The starting design is a 67-residue helical minibinder that rests its first and third helices against the target, large ribosomal subunit protein bL25 from Paenibacillus.

Target sequence: MSNRIGVHVRDKQKRGELKQLRRSGRIPAVVFGADKHNVSIDVPKKEFMQWMKTGGGSVVYLQLNNEEELAVLLEDMQRDPLTQDIIHIDFLQVDDKKQVRTKLPIVYAGTPIGTKQGAIVQTNSTMIEVQALPAYIPDSLTVDISGLDVGESLQASELNLPDGVSLVSSEKEILISVLAK

Starting binder: MDEYELELKEAFLASMRELVEDIKSEEERRELYRIIEQAENAGNYETFRQFRRLFFRLLDEEEFEEE

Folding the sequences together gives this model.
């Protein structure tokens, strides 16, 4: 439901078409994949941004002119450096038999016990890169930080990854720290 | 660059070359091929991604004249 986006295939580009496309609330994009030629598409901005609120690291299904559906991952997203508007999207078509890499949001659950004494929580990472078959990719990774005390931190290697999901980020990457005030 | 990144890089390079075939202006096509060459010679995946981003910025700004 929320992970399906209707898109339009774009055959050709002309002067002014991309600017007009963006003004009408659509973002130009390209789908890359092993079993298909490149597909140039445009994506409705509102639906794309709504999907991004779920984390943007999970598989999304692009419905091409309502005839064909492609399972893809977000590979890259370009923003205009001045306006911060999204100006181009790269999607990677996924193969259910090939492992893929994606960045998943980290959800920190609980309140560290040190914060009752005024300790400061420093979040160093909000995303972590993992590798998995598409079917095993979760929407997010939740970690309970309620047991962290002053002077403690959590490293990426300490995440409890679901079955079939492996870490790509550095094992020693500091995710979150509890610091004395 | 590991095996996953190399495979992905080659797929993107093939795609970028295919997209350039649609460019009518010889000057614009030549500029885009030069960027593809830089991307191909990138020593790591992040540098490759930077050239890929440059490629699409220029591609999206290129005029496709229709006569």

On the binder's helix 1, Tyr4, Leu8 and Phe12 cover target strand residues, including Val100, Leu92 and Phe32. On helix 3, Arg49, Arg52 and Arg53 face the target's acidic Glu75, Asp76 and Asp90, while binder Asp60 reaches a target helix. All structures and binding effects here are computed estimates, untested by experiment. Each mutant carries swaps in the binder and is compared with the reference, the best design so far.

## Mutant 1

The variant with Phe12 to Tyr and Arg49 to Glu shows greatly reduced predicted binding. It has no reliable pose to inspect. Arg49 forms a salt bridge with target Glu75 in the reference, so charge repulsion is plausible, although the hydroxyl added near target Phe32 may also matter.

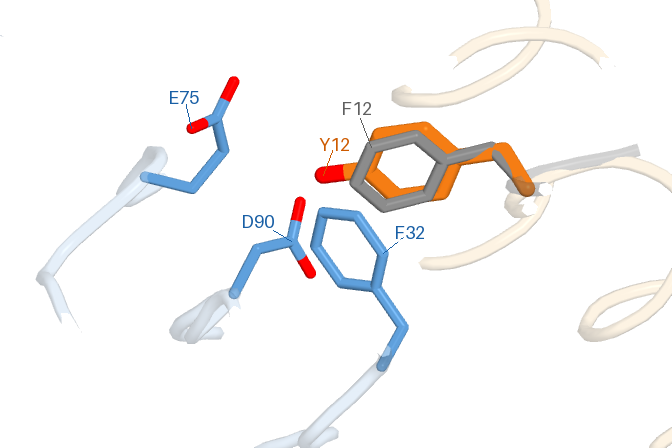
Phe12 to Tyr, with the old side chain gray, the new one orange, and target Phe32, Glu75 and Asp90 blue. These views use one predicted model apiece and draw its polar contacts as dashes; the text goes by what most predictions agree on, which may be fewer bonds.

## Mutant 2

The computed verdict on Glu7 to Asp, Lys24 to Tyr and Glu63 to Gln is much weaker binding. The original glutamates only graze the target, and Lys24 sits near the like-charged target Lys12. These contacts do not explain why the mutant cannot be placed with confidence.

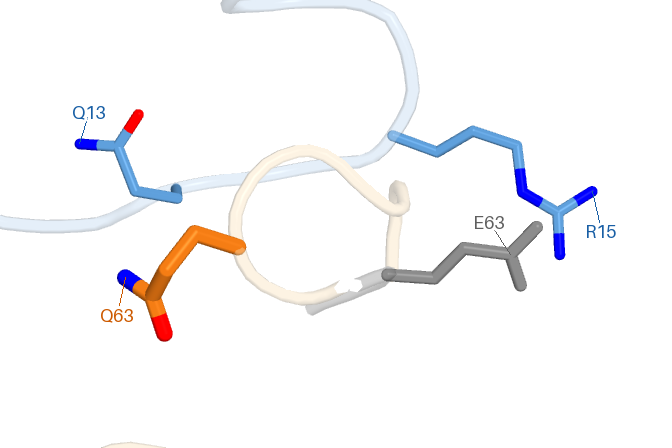
Glu63 to Gln, overlaid on the reference pose, with target Gln13 and Arg15.

## Mutant 3

For predicted binding, Tyr4 to Gly with Glu18 to Asp is highly detrimental. No dependable pose emerges. Glycine removes the side chain lying against target Val100 and Arg101, and the shorter aspartate may miss Glu18's hydrogen bonds to target His37 and Asn38.

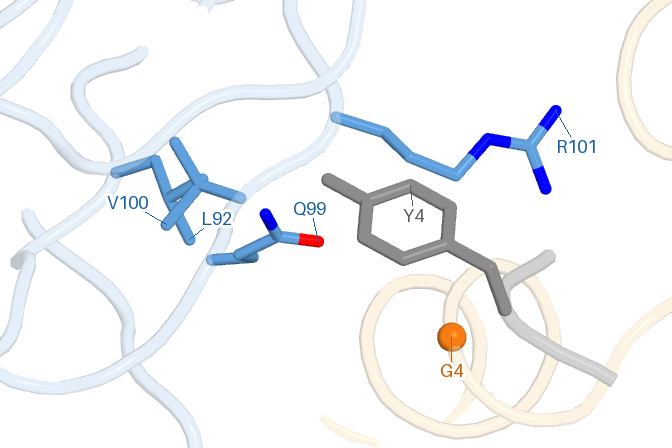
Tyr4 to Gly, with target Leu92, Val100 and Arg101.

## Mutant 4

With Arg53 to Asn and Glu63 to Asp, the modeled hold on the target is far looser than the reference's. The pose becomes uncertain. Asparagine cannot keep Arg53's salt bridge to target Asp76, but that loss cannot be separated from the loop swap at 63.

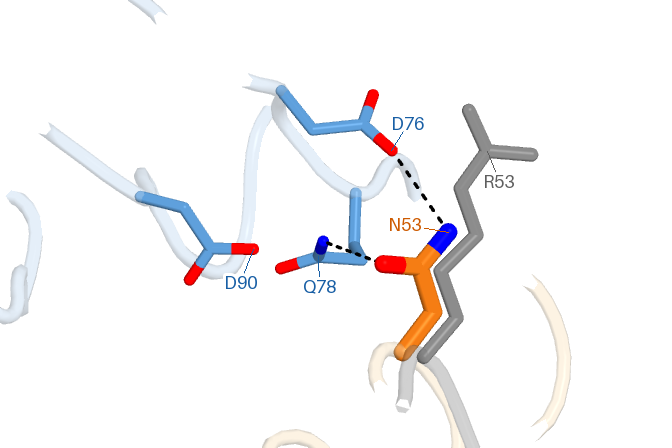
Arg53 to Asn, with target Asp76, Gln78 and Asp90.

## Mutant 5

Leu19 to Gln with Arg49 to Lys is classed as affinity-reducing in the prediction. Gln19 settles against target Asn38, but Lys49 loses the salt bridge to target Glu75 despite keeping the charge. The pose shifts, and the binder's tail gives up packing against target Gln13 and Lys14.

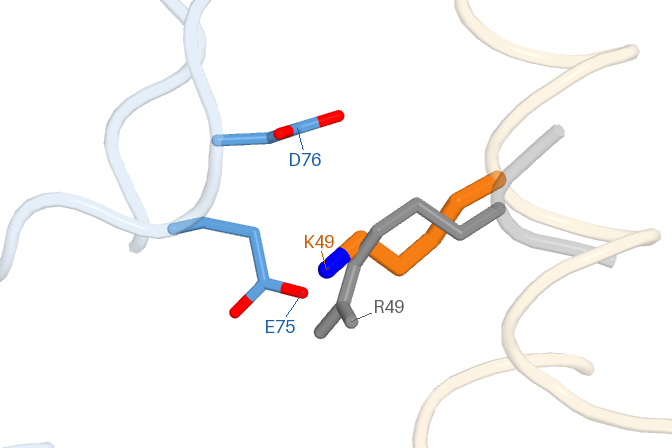
Arg49 to Lys, with target Glu75 and Asp76.

## Mutant 6

The variant with Ala11 to Tyr and Phe12 to Ile shows improved predicted binding. On helix 1, Tyr11 brushes the target loop at Gly33, Ala34 and Lys36, where alanine makes no lasting contact. Ile12 stays on target Phe32, and binder Arg52 gains packing against target Phe32 and Glu75, perhaps because the smaller residue leaves room. This mutant becomes the reference.

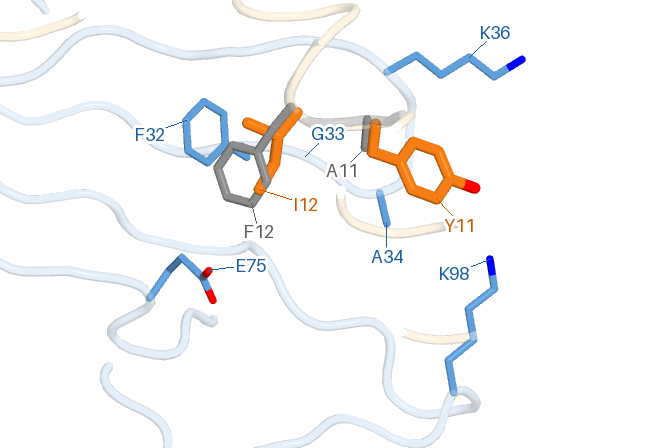
Ala11 to Tyr and Phe12 to Ile, with target Phe32, Gly33, Ala34 and Lys36.

## Mutant 7

The verdict on Asp22 to Glu with Arg53 to Ser is sharply reduced predicted binding. Binder position 22 has no stable target contact in either form. Ser53 replaces a salt bridge to target Asp76 with a hydrogen bond and loses packing against target Gln78, which may be costly in this particular pose.

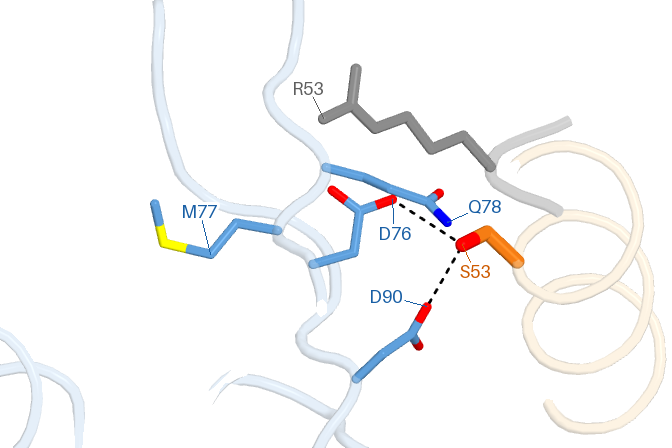
Arg53 to Ser, with target Asp76 and Gln78.

## Mutant 8

For modeled binding, Ile12 to Leu with Asp60 to Phe is beneficial. Leu12 keeps target Phe32 and adds Asp90. Where Asp60 touches target Leu18 and hydrogen-bonds to His88, Phe60 spreads across target Leu18, Lys19, Arg22 and Ile87. Lysine and arginine have long nonpolar stems, so even this basic patch plausibly suits a ring.

The pose shifts, and binder Ser15, Glu18 and Leu19 lose contacts. Both swaps enter the reference.

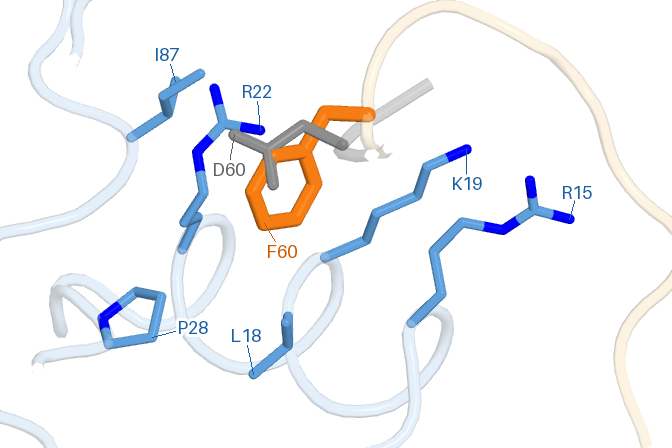
Asp60 to Phe, with the old binder overlaid on the new pose beside target Leu18, Lys19, Arg22 and Ile87.

## Mutant 9

Against the new reference, Tyr4 to Ile with Glu63 to Arg gives a much looser predicted hold. Neither new side chain steadily engages the target. Tyr4's packing and its hydrogen bond to the backbone of target Arg101 vanish, and binder Leu8 and Tyr11 also lose contacts, suggesting that this end of helix 1 loosens.

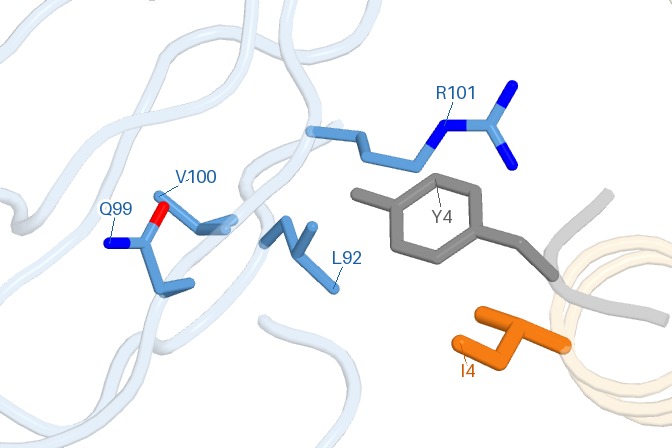
Tyr4 to Ile, with target Leu92, Val100 and Arg101.

## Mutant 10

Arg49 to Met with Phe60 to Leu is predicted to be roughly affinity-neutral. Met49 gives up a salt bridge to target Asp76 but also removes a positive charge near target Lys103. Leu60 leaves the target helix, touching target Asp80 and Ile87. New helix 1 contacts in the shifted pose may compensate. The reference stands.

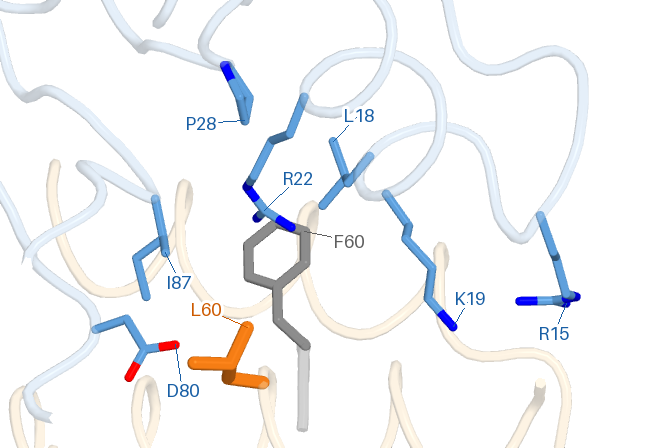
Phe60 to Leu, with target Leu18, Arg22, Asp80 and Ile87.

## Mutant 11

The variant with Arg53 to Tyr, Phe64 to Val and Glu65 to Lys shows essentially unchanged computed binding. Tyr53 exchanges the salt bridge to target Asp76 for packing that extends from target Gln78 to Pro81, apparently an even trade. The two tail positions have no persistent contact before or after. None of the swaps is kept.

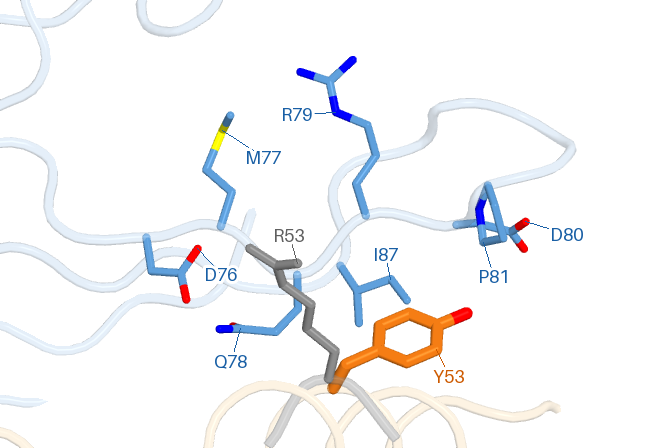
Arg53 to Tyr, with target Asp76, Gln78 and Pro81.

## Mutant 12

The modeled verdict on Phe56 to Ile with Arg57 to Gln is little change in binding. Ile56 still meets target Gln78, Ile87 and His88, suggesting that a ring is optional here. Gln57 stays against target Pro81 and adds a hydrogen bond to the backbone of target Arg79. The reference is retained.

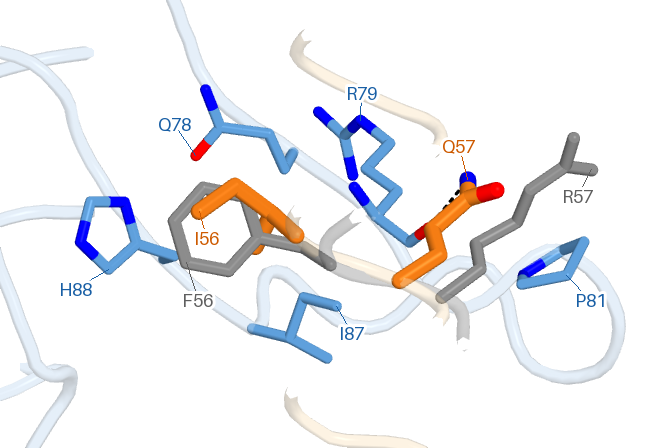
Phe56 to Ile and Arg57 to Gln, with target Gln78, Arg79, Pro81, Ile87 and His88.

## Mutant 13

For predicted binding, Ala14 to Tyr with Ser15 to Tyr is about neutral. Position 14 still only skims target Asn38. Tyr15 reaches much farther than serine, contacting target Gln13 and Val30 and hydrogen-bonding to His88, while binder Tyr11 loses its bond to target Gly33. Extra contact need not bring a net gain, and neither swap is adopted.

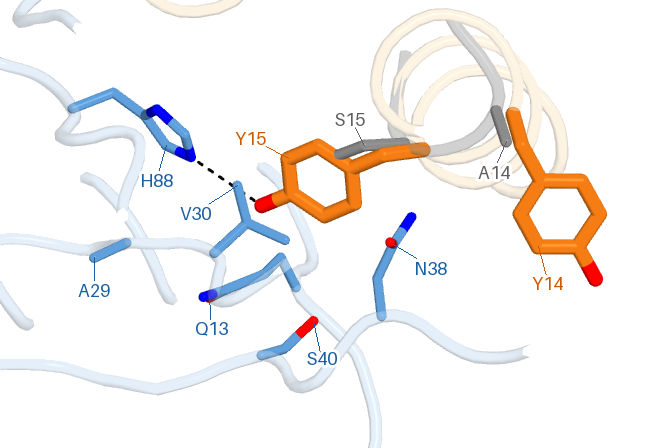
Ala14 to Tyr and Ser15 to Tyr, with target Gln13, Val30, Asn38 and His88.

## Mutant 14

With Tyr45 to Trp and Arg49 to Gln, the expected hold is neither clearly firmer nor looser than the reference's. Trp45 loses the hydrogen bond to target Glu75, and Gln49 meets target Asp76 through a hydrogen bond instead of a salt bridge. The pose shifts and binder Glu18 pairs with target Arg10, possibly offsetting the losses. The reference stays.

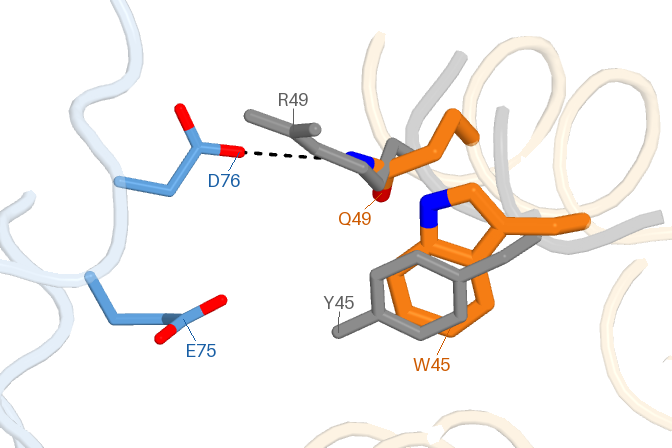
Tyr45 to Trp and Arg49 to Gln, with target Glu75 and Asp76.

## Mutant 15

Glu28 to Ile, Arg52 to Glu and Glu66 to Asp are together predicted to be strongly affinity-reducing. The mutant finds no convincing placement. In the reference, Arg52 pairs with target Asp90, which glutamate would probably repel. Glu28 and Glu66 both form salt bridges with target Arg15, so the blame may be shared.

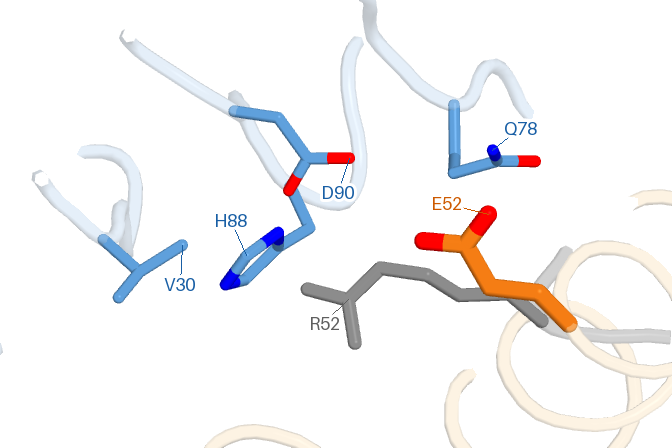
Arg52 to Glu, with target Gln78, His88 and Asp90.

## Mutant 16

The variant with Tyr4 to Phe and Leu12 to Asn shows far weaker modeled binding. Lacking the hydroxyl, Phe4 loses the hydrogen bond to target Arg101 and lies against target Leu92 instead. Asn12 still touches target Phe32, but a polar amide is probably a poorer partner for that ring.

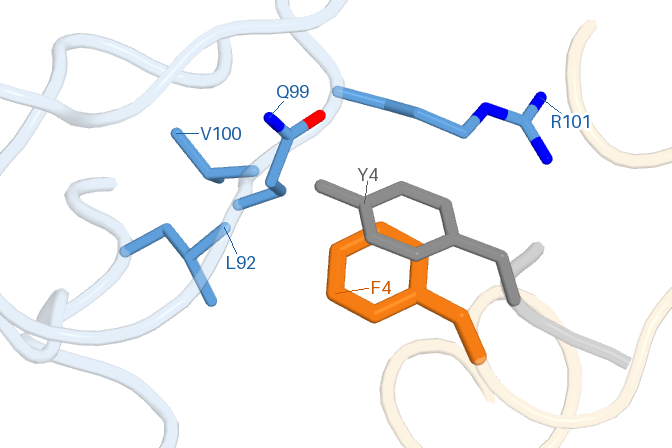
Tyr4 to Phe, with target Leu92, Val100 and Arg101.

## Mutant 17

The verdict on Ala14 to Val, Arg53 to Ser and Arg57 to Asn is improved predicted binding. Val14 remains marginal, Ser53 loses the salt bridge to target Asp76, and Asn57 trades contact with target Pro81 for a hydrogen bond to the backbone of target Arg79. Binder Ile23 and Leu59 also pick up target Arg15. All three swaps are carried forward.

No single swap can claim the gain: a similar backbone bond comes without benefit in mutant 12, and Ser53 accompanies a large loss in mutant 7. Context appears to matter.

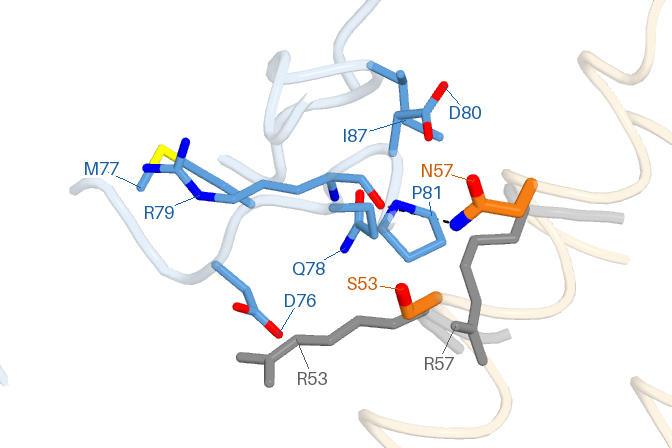
Arg53 to Ser and Arg57 to Asn, with target Asp76, Gln78, Arg79 and Pro81.

## Mutant 18

For computed binding, Phe56 to Trp with Phe60 to Tyr is effectively neutral. Both rings lose target Ile87. Tyr60 also drops target Lys19 and Pro28, but keeps Leu18 and adds a hydrogen bond to Arg22, which may help restore the balance. Neither swap is retained.

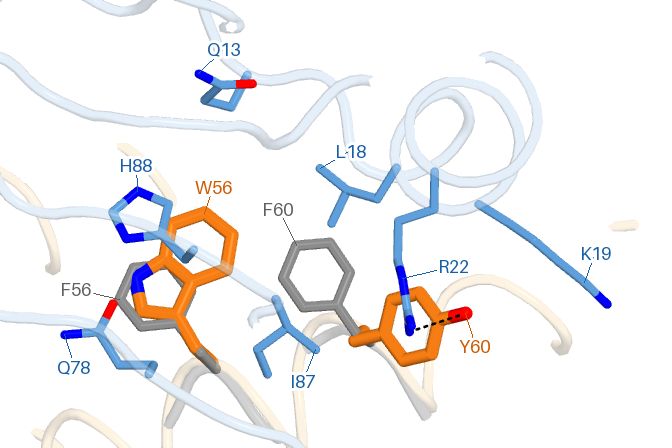
Phe56 to Trp and Phe60 to Tyr, with target Leu18, Arg22, Ile87 and His88.

## The resulting design

The best design overall is mutant 17, predicted to bind far better than the start, with a confidently modeled interface. It differs by Tyr11, Leu12, Val14, Ser53, Asn57 and Phe60.

Final binder: MDEYELELKEYLLVSMRELVEDIKSEEERRELYRIIEQAENAGNYETFRQFRSLFFNLLFEEEFEEE

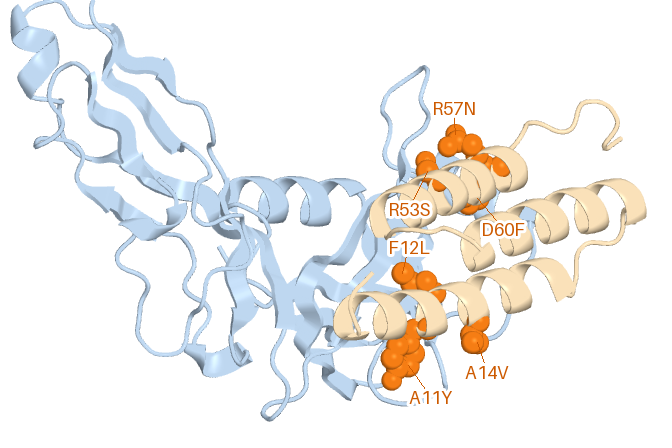
The final complex, with the target pale blue, the binder pale orange and side chains that differ from the start as orange spheres.

On the binder's helix 1, the predictions favor tyrosine at 4, packing against target Val100 and bonding to the backbone of Arg101. Every mutant replacing it fares much worse, though each carries another swap. They also favor aliphatic residues at 8 and 12 around target Phe32, and tyrosine at 11 along the adjoining target loop.

On helix 3, they favor arginine at 52 opposite target Asp90, a hydrophobic residue at 56 against target Gln78 and His88, and a large hydrophobic or aromatic residue at 60 near target Leu18, Arg22 and Ile87. Binder positions 49, 53 and 57 accept uncharged residues in the later references, while binder Glu28 and Glu62 complement target Arg15 and Arg23.

The predictions argue against acids at binder positions 49 or 52 and against asparagine or tyrosine at 12, although these inferences all rest on combined swaps. They also suggest leaving binder Glu63 alone: every mutant that changes it falls far behind, for reasons its slight contact does not reveal.